# Side-chain choices in a minibinder for the phosphocarrier protein HPr

The surface that this binder covered on the phosphocarrier protein HPr was a mostly helical patch with exposed hydrophobic side chains, bordered by an arginine and a short polar loop. The 94-residue minibinder met it mainly through helix 1, the loop after it, and helix 4.

Target sequence: MEKRYLITSHAGVHARPATILVSSMAPFQAEVSLEYKEKKVNLKSIMGVMSLGIPEGATIKIAADGVDEVQAIEKIDEIIKANELGE

Starting binder: SPIFSSPREEYEYYEDLFYNNNSDTAELIDVAEGFVDFVEREDGERFRGYIDAIRDAARRMKATDPGSDEYADLLEELLRLIKDLVGQFGDSLN

Here is the predicted structure of the unmutated complex.
Amino acid sequence: MEKRYLITSHAGVHARPATILVSSMAPFQAEVSLEYKEKKVNLKSIMGVMSLGIPEGATIKIAADGVDEVQAIEKIDEIIKANELGE
Amino acid sequence: SPIFSSPREEYEYYEDLFYNNNSDTAELIDVAEGFVDFVEREDGERFRGYIDAIRDAARRMKATDPGSDEYADLLEELLRLIKDLVGQFGDSLN
């Protein structure tokens, strides 16, 4: 299951939103990935997410694969909206 | 402690931890400290600047409230230093 987001946060996906996203994925069994400009990282790794250098205006793709993939995507959608990170 | 048969094997262990297996900042700090200990054993003189800067950032983060803006700034500095060292030390093994 996958979903695309437009990053609207002025600082992009910096340390604070990266930490919130990554820590929220720890309870899920699904493999969760984040892709930006053809680079794909494990969304359960703070270093991985920060290494992408995702700026304001970026389009990202988040994919989850596993028994709880729907719940993982729903949680990501909630966090992105609640933190005004993107749309 | 893990036992490694080569510096390349130990490097790949830390690279994997950084990019696949750190969802907790306290765990990340511990991994970073272990990584610079490894780099120091292999080529501490060449990478002294990175080793010292990473240890300093880790020490300051341990003394800082994880919920603070200061902690977030230190985390960004730490991750930038780790990314650079991982790249440069990895290149030195080739």
């Amino acid at each position: 299951m996958e979903k695309r987001y437009l990053i609207t946060s002025h600082a992009g996906v910096h340390a604070r939103p990266a930490t919130i996203l990554v820590s929220s994925m720890a309870p899920f069994q699904a493999e969760v990935s984040l892709e930006y400009k053809e680079k794909k990282v494990n969304l359960k790794s703070i270093m991985g997410v920060m290494s992408l250098g995702i700026p304001e205006g970026a389009t990202i793709k988040i994919a989850a694969d596993g028994v709880d993939e729907v719940q993982a995507i729903e949680k990501i959608d909630e966090i992105i909206k609640a933190n005004e990170l993107g749309e | 402690s893990p036992i490694f048969s080569s510096p390349r094997e130990e490097y790949e262990y830390y690279e994997d931890l950084f990019y696949n297996n750190n969802s907790d900042t306290a765990e990340l700090i511990d991994v970073a400290e272990g990584f610079v200990d490894f780099v120091e054993r292999e080529d501490g003189e060449r990478f002294r600047g990175y080793i010292d800067a990473i240890r300093d950032a880790a020490r300051r983060m341990k003394a800082t409230d994880p919920g603070s803006d200061e902690y977030a700034d230190l985390l960004e500095e730490l991750l930038r230093l780790i990314k650079d060292l991982v790249g440069q030390f990895g290149d030195s093994l080739n």

All structures and all gains or losses in binding described here were computed, and none was checked by experiment. Each trial was made on the current lead, meaning the best design up to that point, and compared with it.

## The helices around target Ile46 and Met47

Trial 1 made F18S in helix 1, where binder Phe18 rested against target Met47 and hydrogen-bonded through its backbone to target Ser45. Predicted binding was greatly reduced. The variant could not be placed reliably on HPr, perhaps because a small, polar serine could not replace the ring's hydrophobic surface.

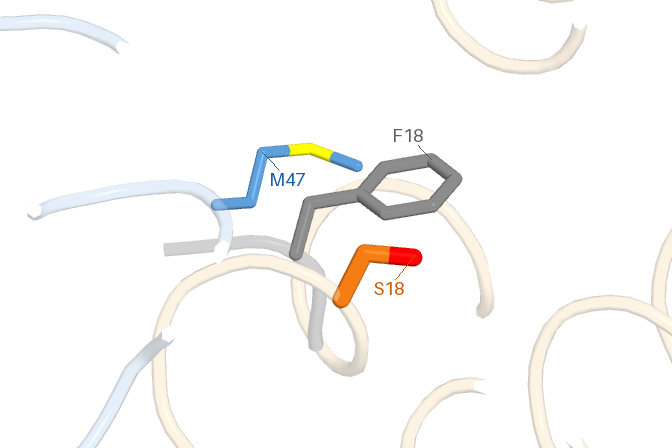
F18S beside target Met47, with the old side chain in gray, the new one in orange and the target in blue. The close-ups each come from a single predicted structure, whose polar contacts are dashed; a bond that most other predictions lack is treated as absent in the text.

Trial 2 combined T25P/I82L. Binder Thr25 grazed target Thr19 and Ile46, while binder Ile82 lay against target Met47. The pair scored above the start and became the current lead. Pro25 now sat firmly against Thr19 and Ile46, and Leu82 kept the Met47 contact. Elsewhere, binder Leu79 reached Ile46, the backbone of binder Ser23 bonded to the target's own Ser23, and binder Lys83 left Met47. Proline's compact ring may have suited this spot, but neither edit was tested alone.

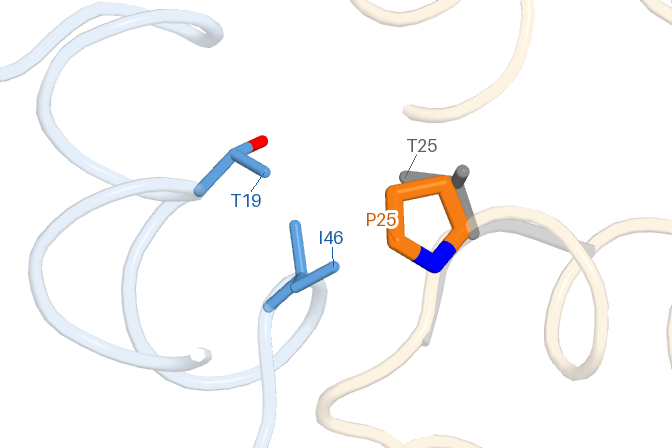
T25P with target Thr19 and Ile46.

## Helix 1 and the adjoining loop

In trial 3, N21K replaced a binder asparagine that only brushed target Lys44. Predicted binding was unchanged, and the edit was dropped. The lysine skimmed target Lys44 and Ser45, apparently too loosely for its charge to matter.

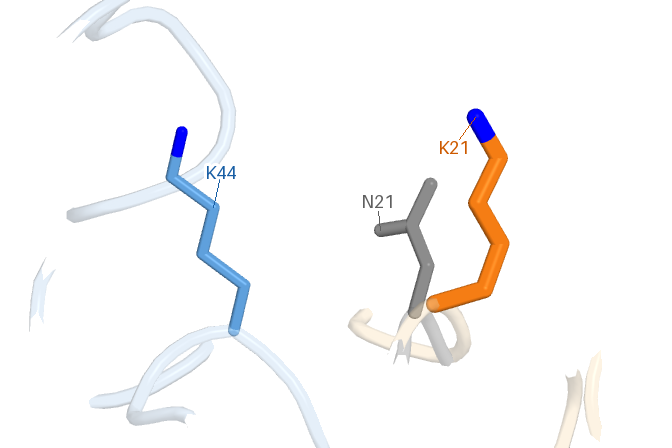
N21K next to target Lys44.

Trial 4 introduced P7K at a helix 1 proline with no lasting target contact. The variant scored level with the current lead and was not kept. Lysine found no steady partner either, as expected so far from the interface.

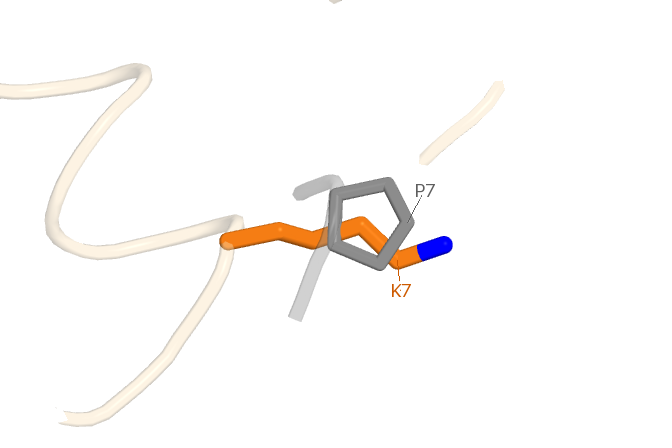
P7K, with no target residue close enough to be drawn.

Binder Asn20, by then in light contact with target Asn42 and Ser45, received N20R in trial 5. This was computed to be neutral, so asparagine stayed. Arginine also reached target Lys44, but all three contacts were glancing and probably added little.

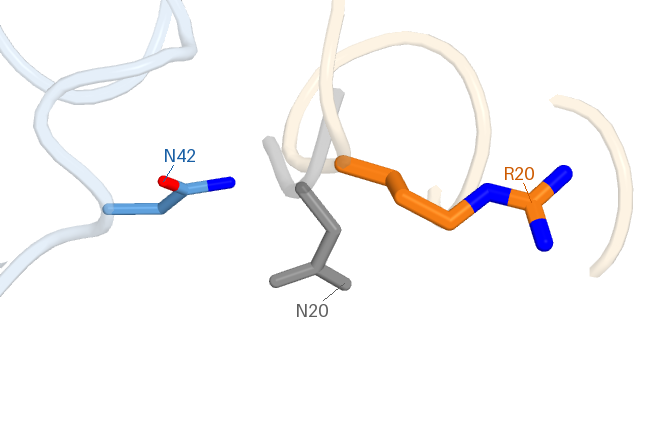
N20R near target Asn42.

Trial 6 tested N22P in the loop, where binder Asn22 shared a backbone-to-backbone hydrogen bond with target Ile46. Predicted binding did not shift, and the current lead stood. The bond survived. Since proline has no backbone NH, the binder presumably supplied the carbonyl.

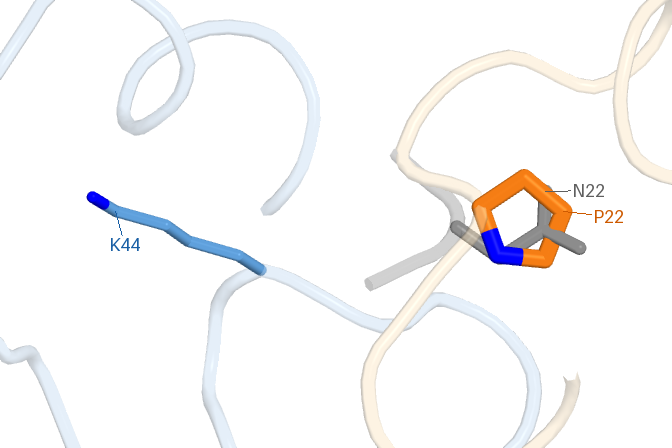
N22P alongside target Lys44.

## The loop and helix 4

Trial 7 paired D24E/L75F. Binder Asp24 lay at the fringe of target Ile46, and binder Leu75 pressed against target Ala15. The combination was computed to be unfavorable and was discarded. Glu24 only skimmed target Ser23 and Ile46, while Phe75 leaned on Ile46 instead of Ala15. The larger ring may have fitted poorly, though either edit could have caused the loss.

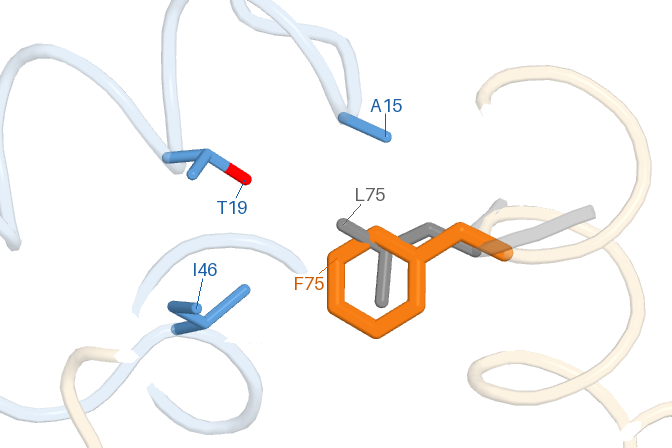
L75F among target Ala15, Thr19 and Ile46.

Trial 8 made N22A, again at the asparagine whose backbone bonded to target Ile46. Predicted binding improved, and this became the current lead. The backbone bond persisted, and binder Asn20 gained a hydrogen bond to target Asn42. Alanine may have let the loop settle in a way that neither asparagine nor rigid proline encouraged.

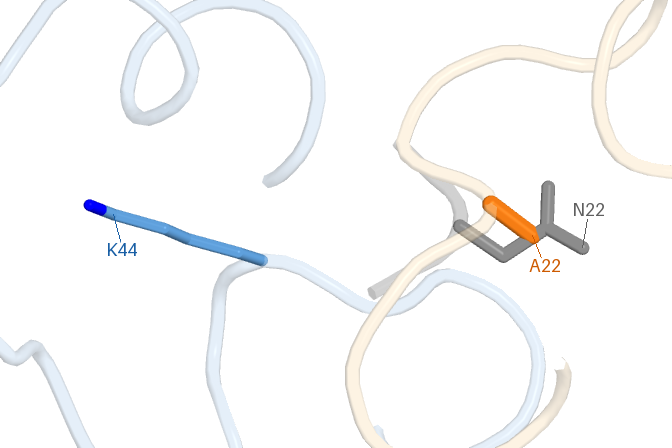
N22A alongside target Lys44.

In trial 9, E76W replaced a helix 4 glutamate that hydrogen-bonded to the backbone of target Ala15 and lay against both Ala15 and target Met50. The variant scored far below the current lead, and no dependable bound arrangement emerged. Tryptophan cannot accept a hydrogen bond as a carboxylate does, and its bulk probably crowded the site.

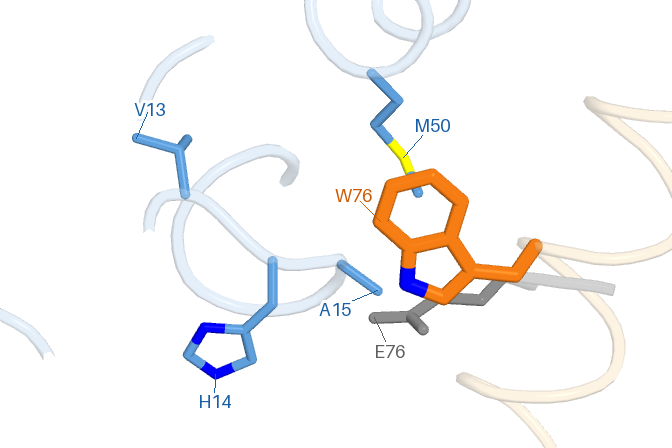
E76W with target Val13, His14, Ala15 and Met50.

Trial 10, L79V, shortened a binder side chain that spanned target Ile46, Met47 and Met50. The edit was computed to be favorable and was carried forward. Valine retained only Met50, but binder Leu28 now met Ile46 and Met47, and binder Leu75 reached Met50. The smaller residue seemed to give its neighbors room to close in, so a residue's own contacts were only part of its effect.

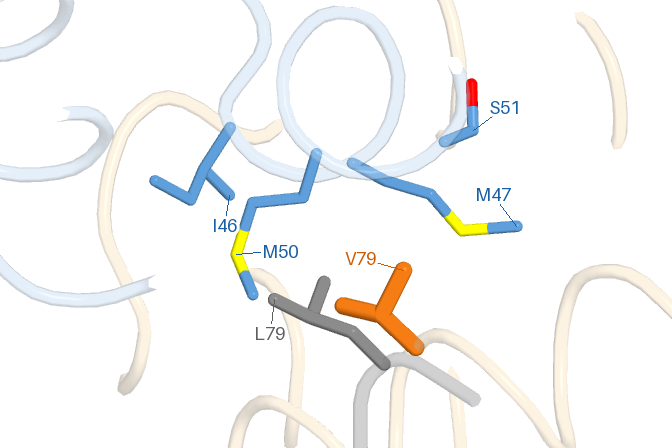
L79V facing target Ile46, Met47, Met50 and Ser51.

## The polar rim

Trial 11 placed A72E where binder Ala72 lightly touched target Ala15 and Arg16. Predicted binding was unchanged, so alanine remained. Glutamate settled against Ala15 but formed no salt bridge with Arg16, and the backbone of binder Ser68 lost its bond to that arginine. Gain and loss may have cancelled.

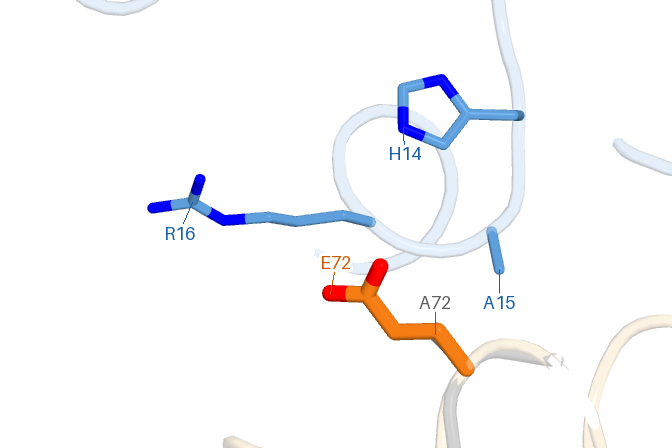
A72E near target His14, Ala15 and Arg16.

Binder Asp69 formed a salt bridge with target Arg16, and trial 12 removed its charge with D69Q. The variant scored about even with the current lead and was not adopted. Glutamine hydrogen-bonded to Arg16, suggesting that a neutral polar partner was enough.

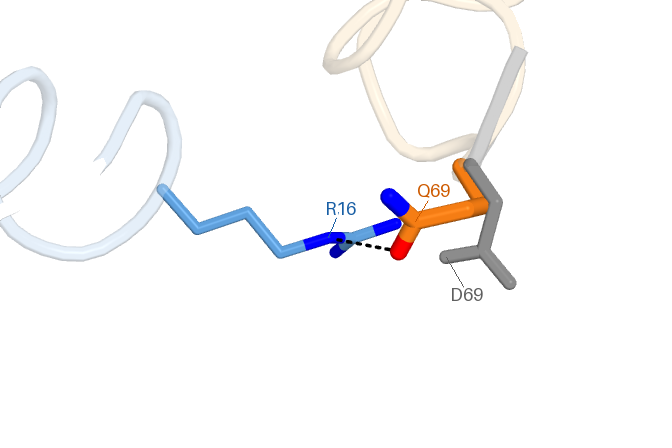
D69Q opposite target Arg16.

Trial 13 made S23D at a binder loop serine in loose contact with target Val22, Ser23, Lys44 and Ile46. Predicted binding was reduced, and serine was retained. Aspartate added only a faint contact with target Ala26 and made no salt bridge to Lys44. An unpaired charge beside nonpolar side chains may have been costly.

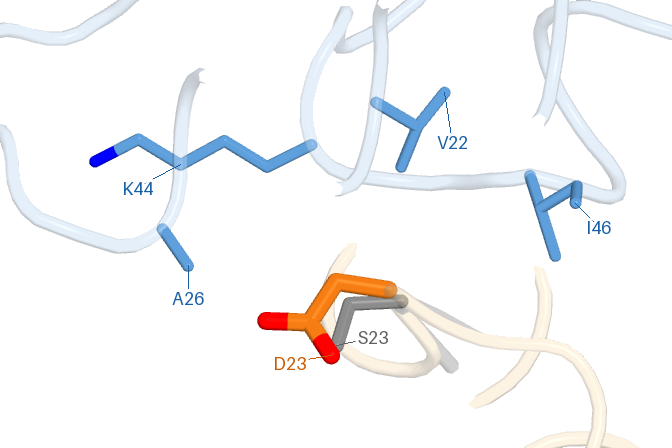
S23D with target Val22, Ala26, Lys44 and Ile46.

Trial 14 reversed a charge with K83D. In the current lead, binder Lys83 lay along target Ser51 and hydrogen-bonded to its backbone. The edit was computed to make no real difference, and lysine stayed. Aspartate merely grazed target Met47 and Ser51, and binder Tyr19 lost contact with target Gly48, so those interactions probably contributed little.

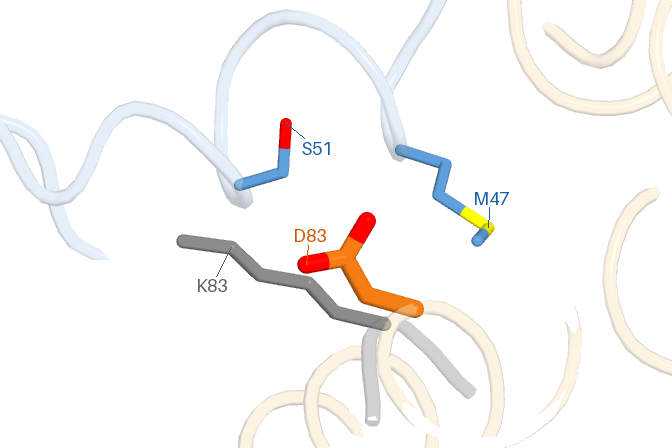
K83D beside target Met47 and Ser51.

## The residues flanking target Ile46 and Met47

Trial 15 applied D24T to the binder aspartate at the edge of target Ile46. It scored above the current lead and took its place. Threonine's own contact with Ile46 was still marginal, but binder Ser23 gained a hydrogen bond to the backbone of target Lys44. The benefit was plausibly indirect, through the shape of the loop.

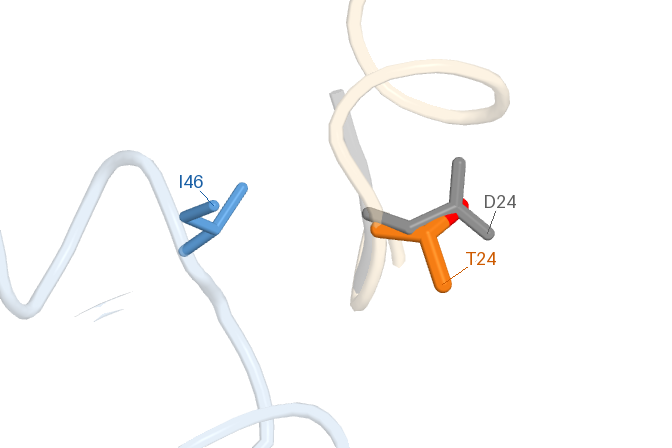
D24T next to target Ile46.

In trial 16, P25W replaced the binder proline seated against target Thr19 and Ile46. Predicted binding was sharply reduced. Tryptophan kept only Thr19, binder Asn20 and Ser23 lost their hydrogen bonds, and binder Leu75 left target Ala15. New contacts from binder Tyr19 to target Ser45 and from binder Val79 to target Met47 did not compensate. The large ring likely pushed the binder out of position.

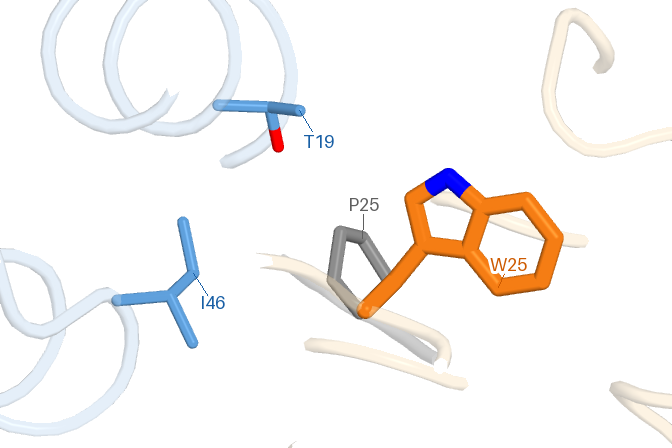
P25W with target Thr19 and Ile46.

Trial 17 made V79T, where binder Val79 rested on target Met50. It scored below the current lead, so valine stayed. Threonine contacted both target Met47 and Met50. It is close to valine in size, so the likely cost was placing a hydroxyl among nonpolar side chains.

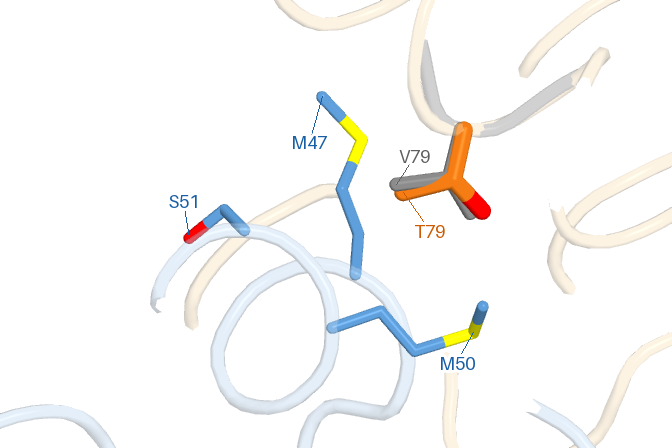
V79T facing target Met47, Met50 and Ser51.

Trial 18, F18Y, added a hydroxyl to the binder phenylalanine that covered target Met47 and bonded through its backbone to target Ser45. This was computed to be unfavorable and was not kept. Both interactions remained, and binder Val79 even reached Met47, so the contacts did not explain the loss.

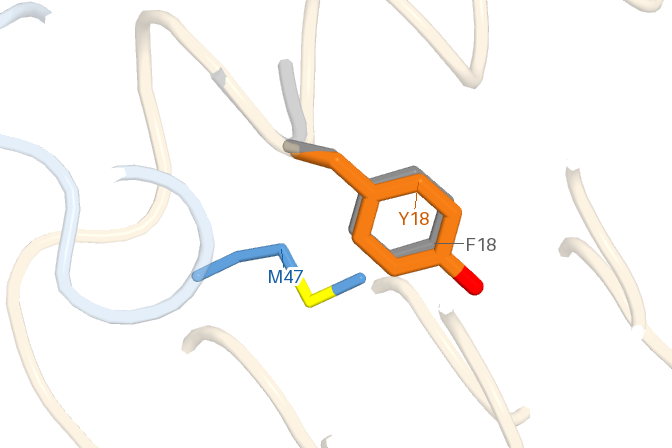
F18Y beside target Met47.

## The whole interface

The best design came from trial 15. It carried N22A/D24T/T25P/L79V/I82L, had a confidently modelled interface, and scored far above the start in predicted binding.

Final binder: SPIFSSPREEYEYYEDLFYNNASTPAELIDVAEGFVDFVEREDGERFRGYIDAIRDAARRMKATDPGSDEYADLLEELVRLLKDLVGQFGDSLN

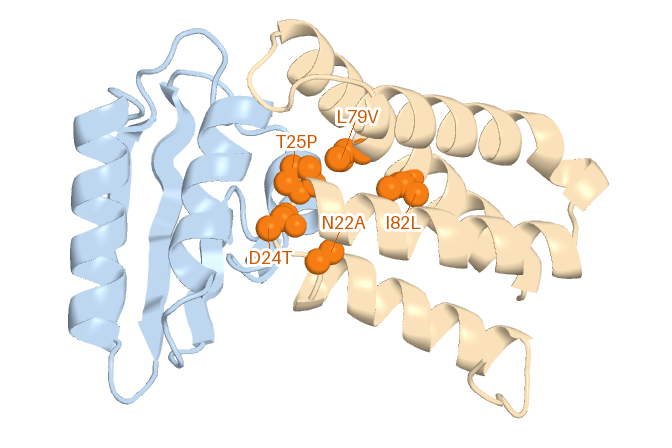
The final complex, with the target in pale blue, the binder in pale orange and side chains that differ from the start as orange spheres.

The predictions favored close-fitting nonpolar side chains over target Ala15, Ile46, Met47 and Met50. On the binder, that meant phenylalanine at 18, compact proline at 25 and small, nonpolar valine at 79, supported by Tyr19 and leucines at 28, 75 and 82.

Around that center, they favored binder Glu76 bonding to the backbone of target Ala15, with either aspartate or glutamine at binder position 69 facing target Arg16. In the binder loop they preferred Ala22, Ser23 and Thr24, small uncharged residues that accompanied hydrogen bonds to target Asn42, Lys44 and Ile46. Binder positions 7, 20, 21, 72 and 83 tolerated the one substitution each received.

The binder changes to avoid, by these predictions, were tryptophan at 25 or 76, serine or tyrosine at 18, threonine at 79, aspartate at 23, and the pairing of Glu24 with Phe75.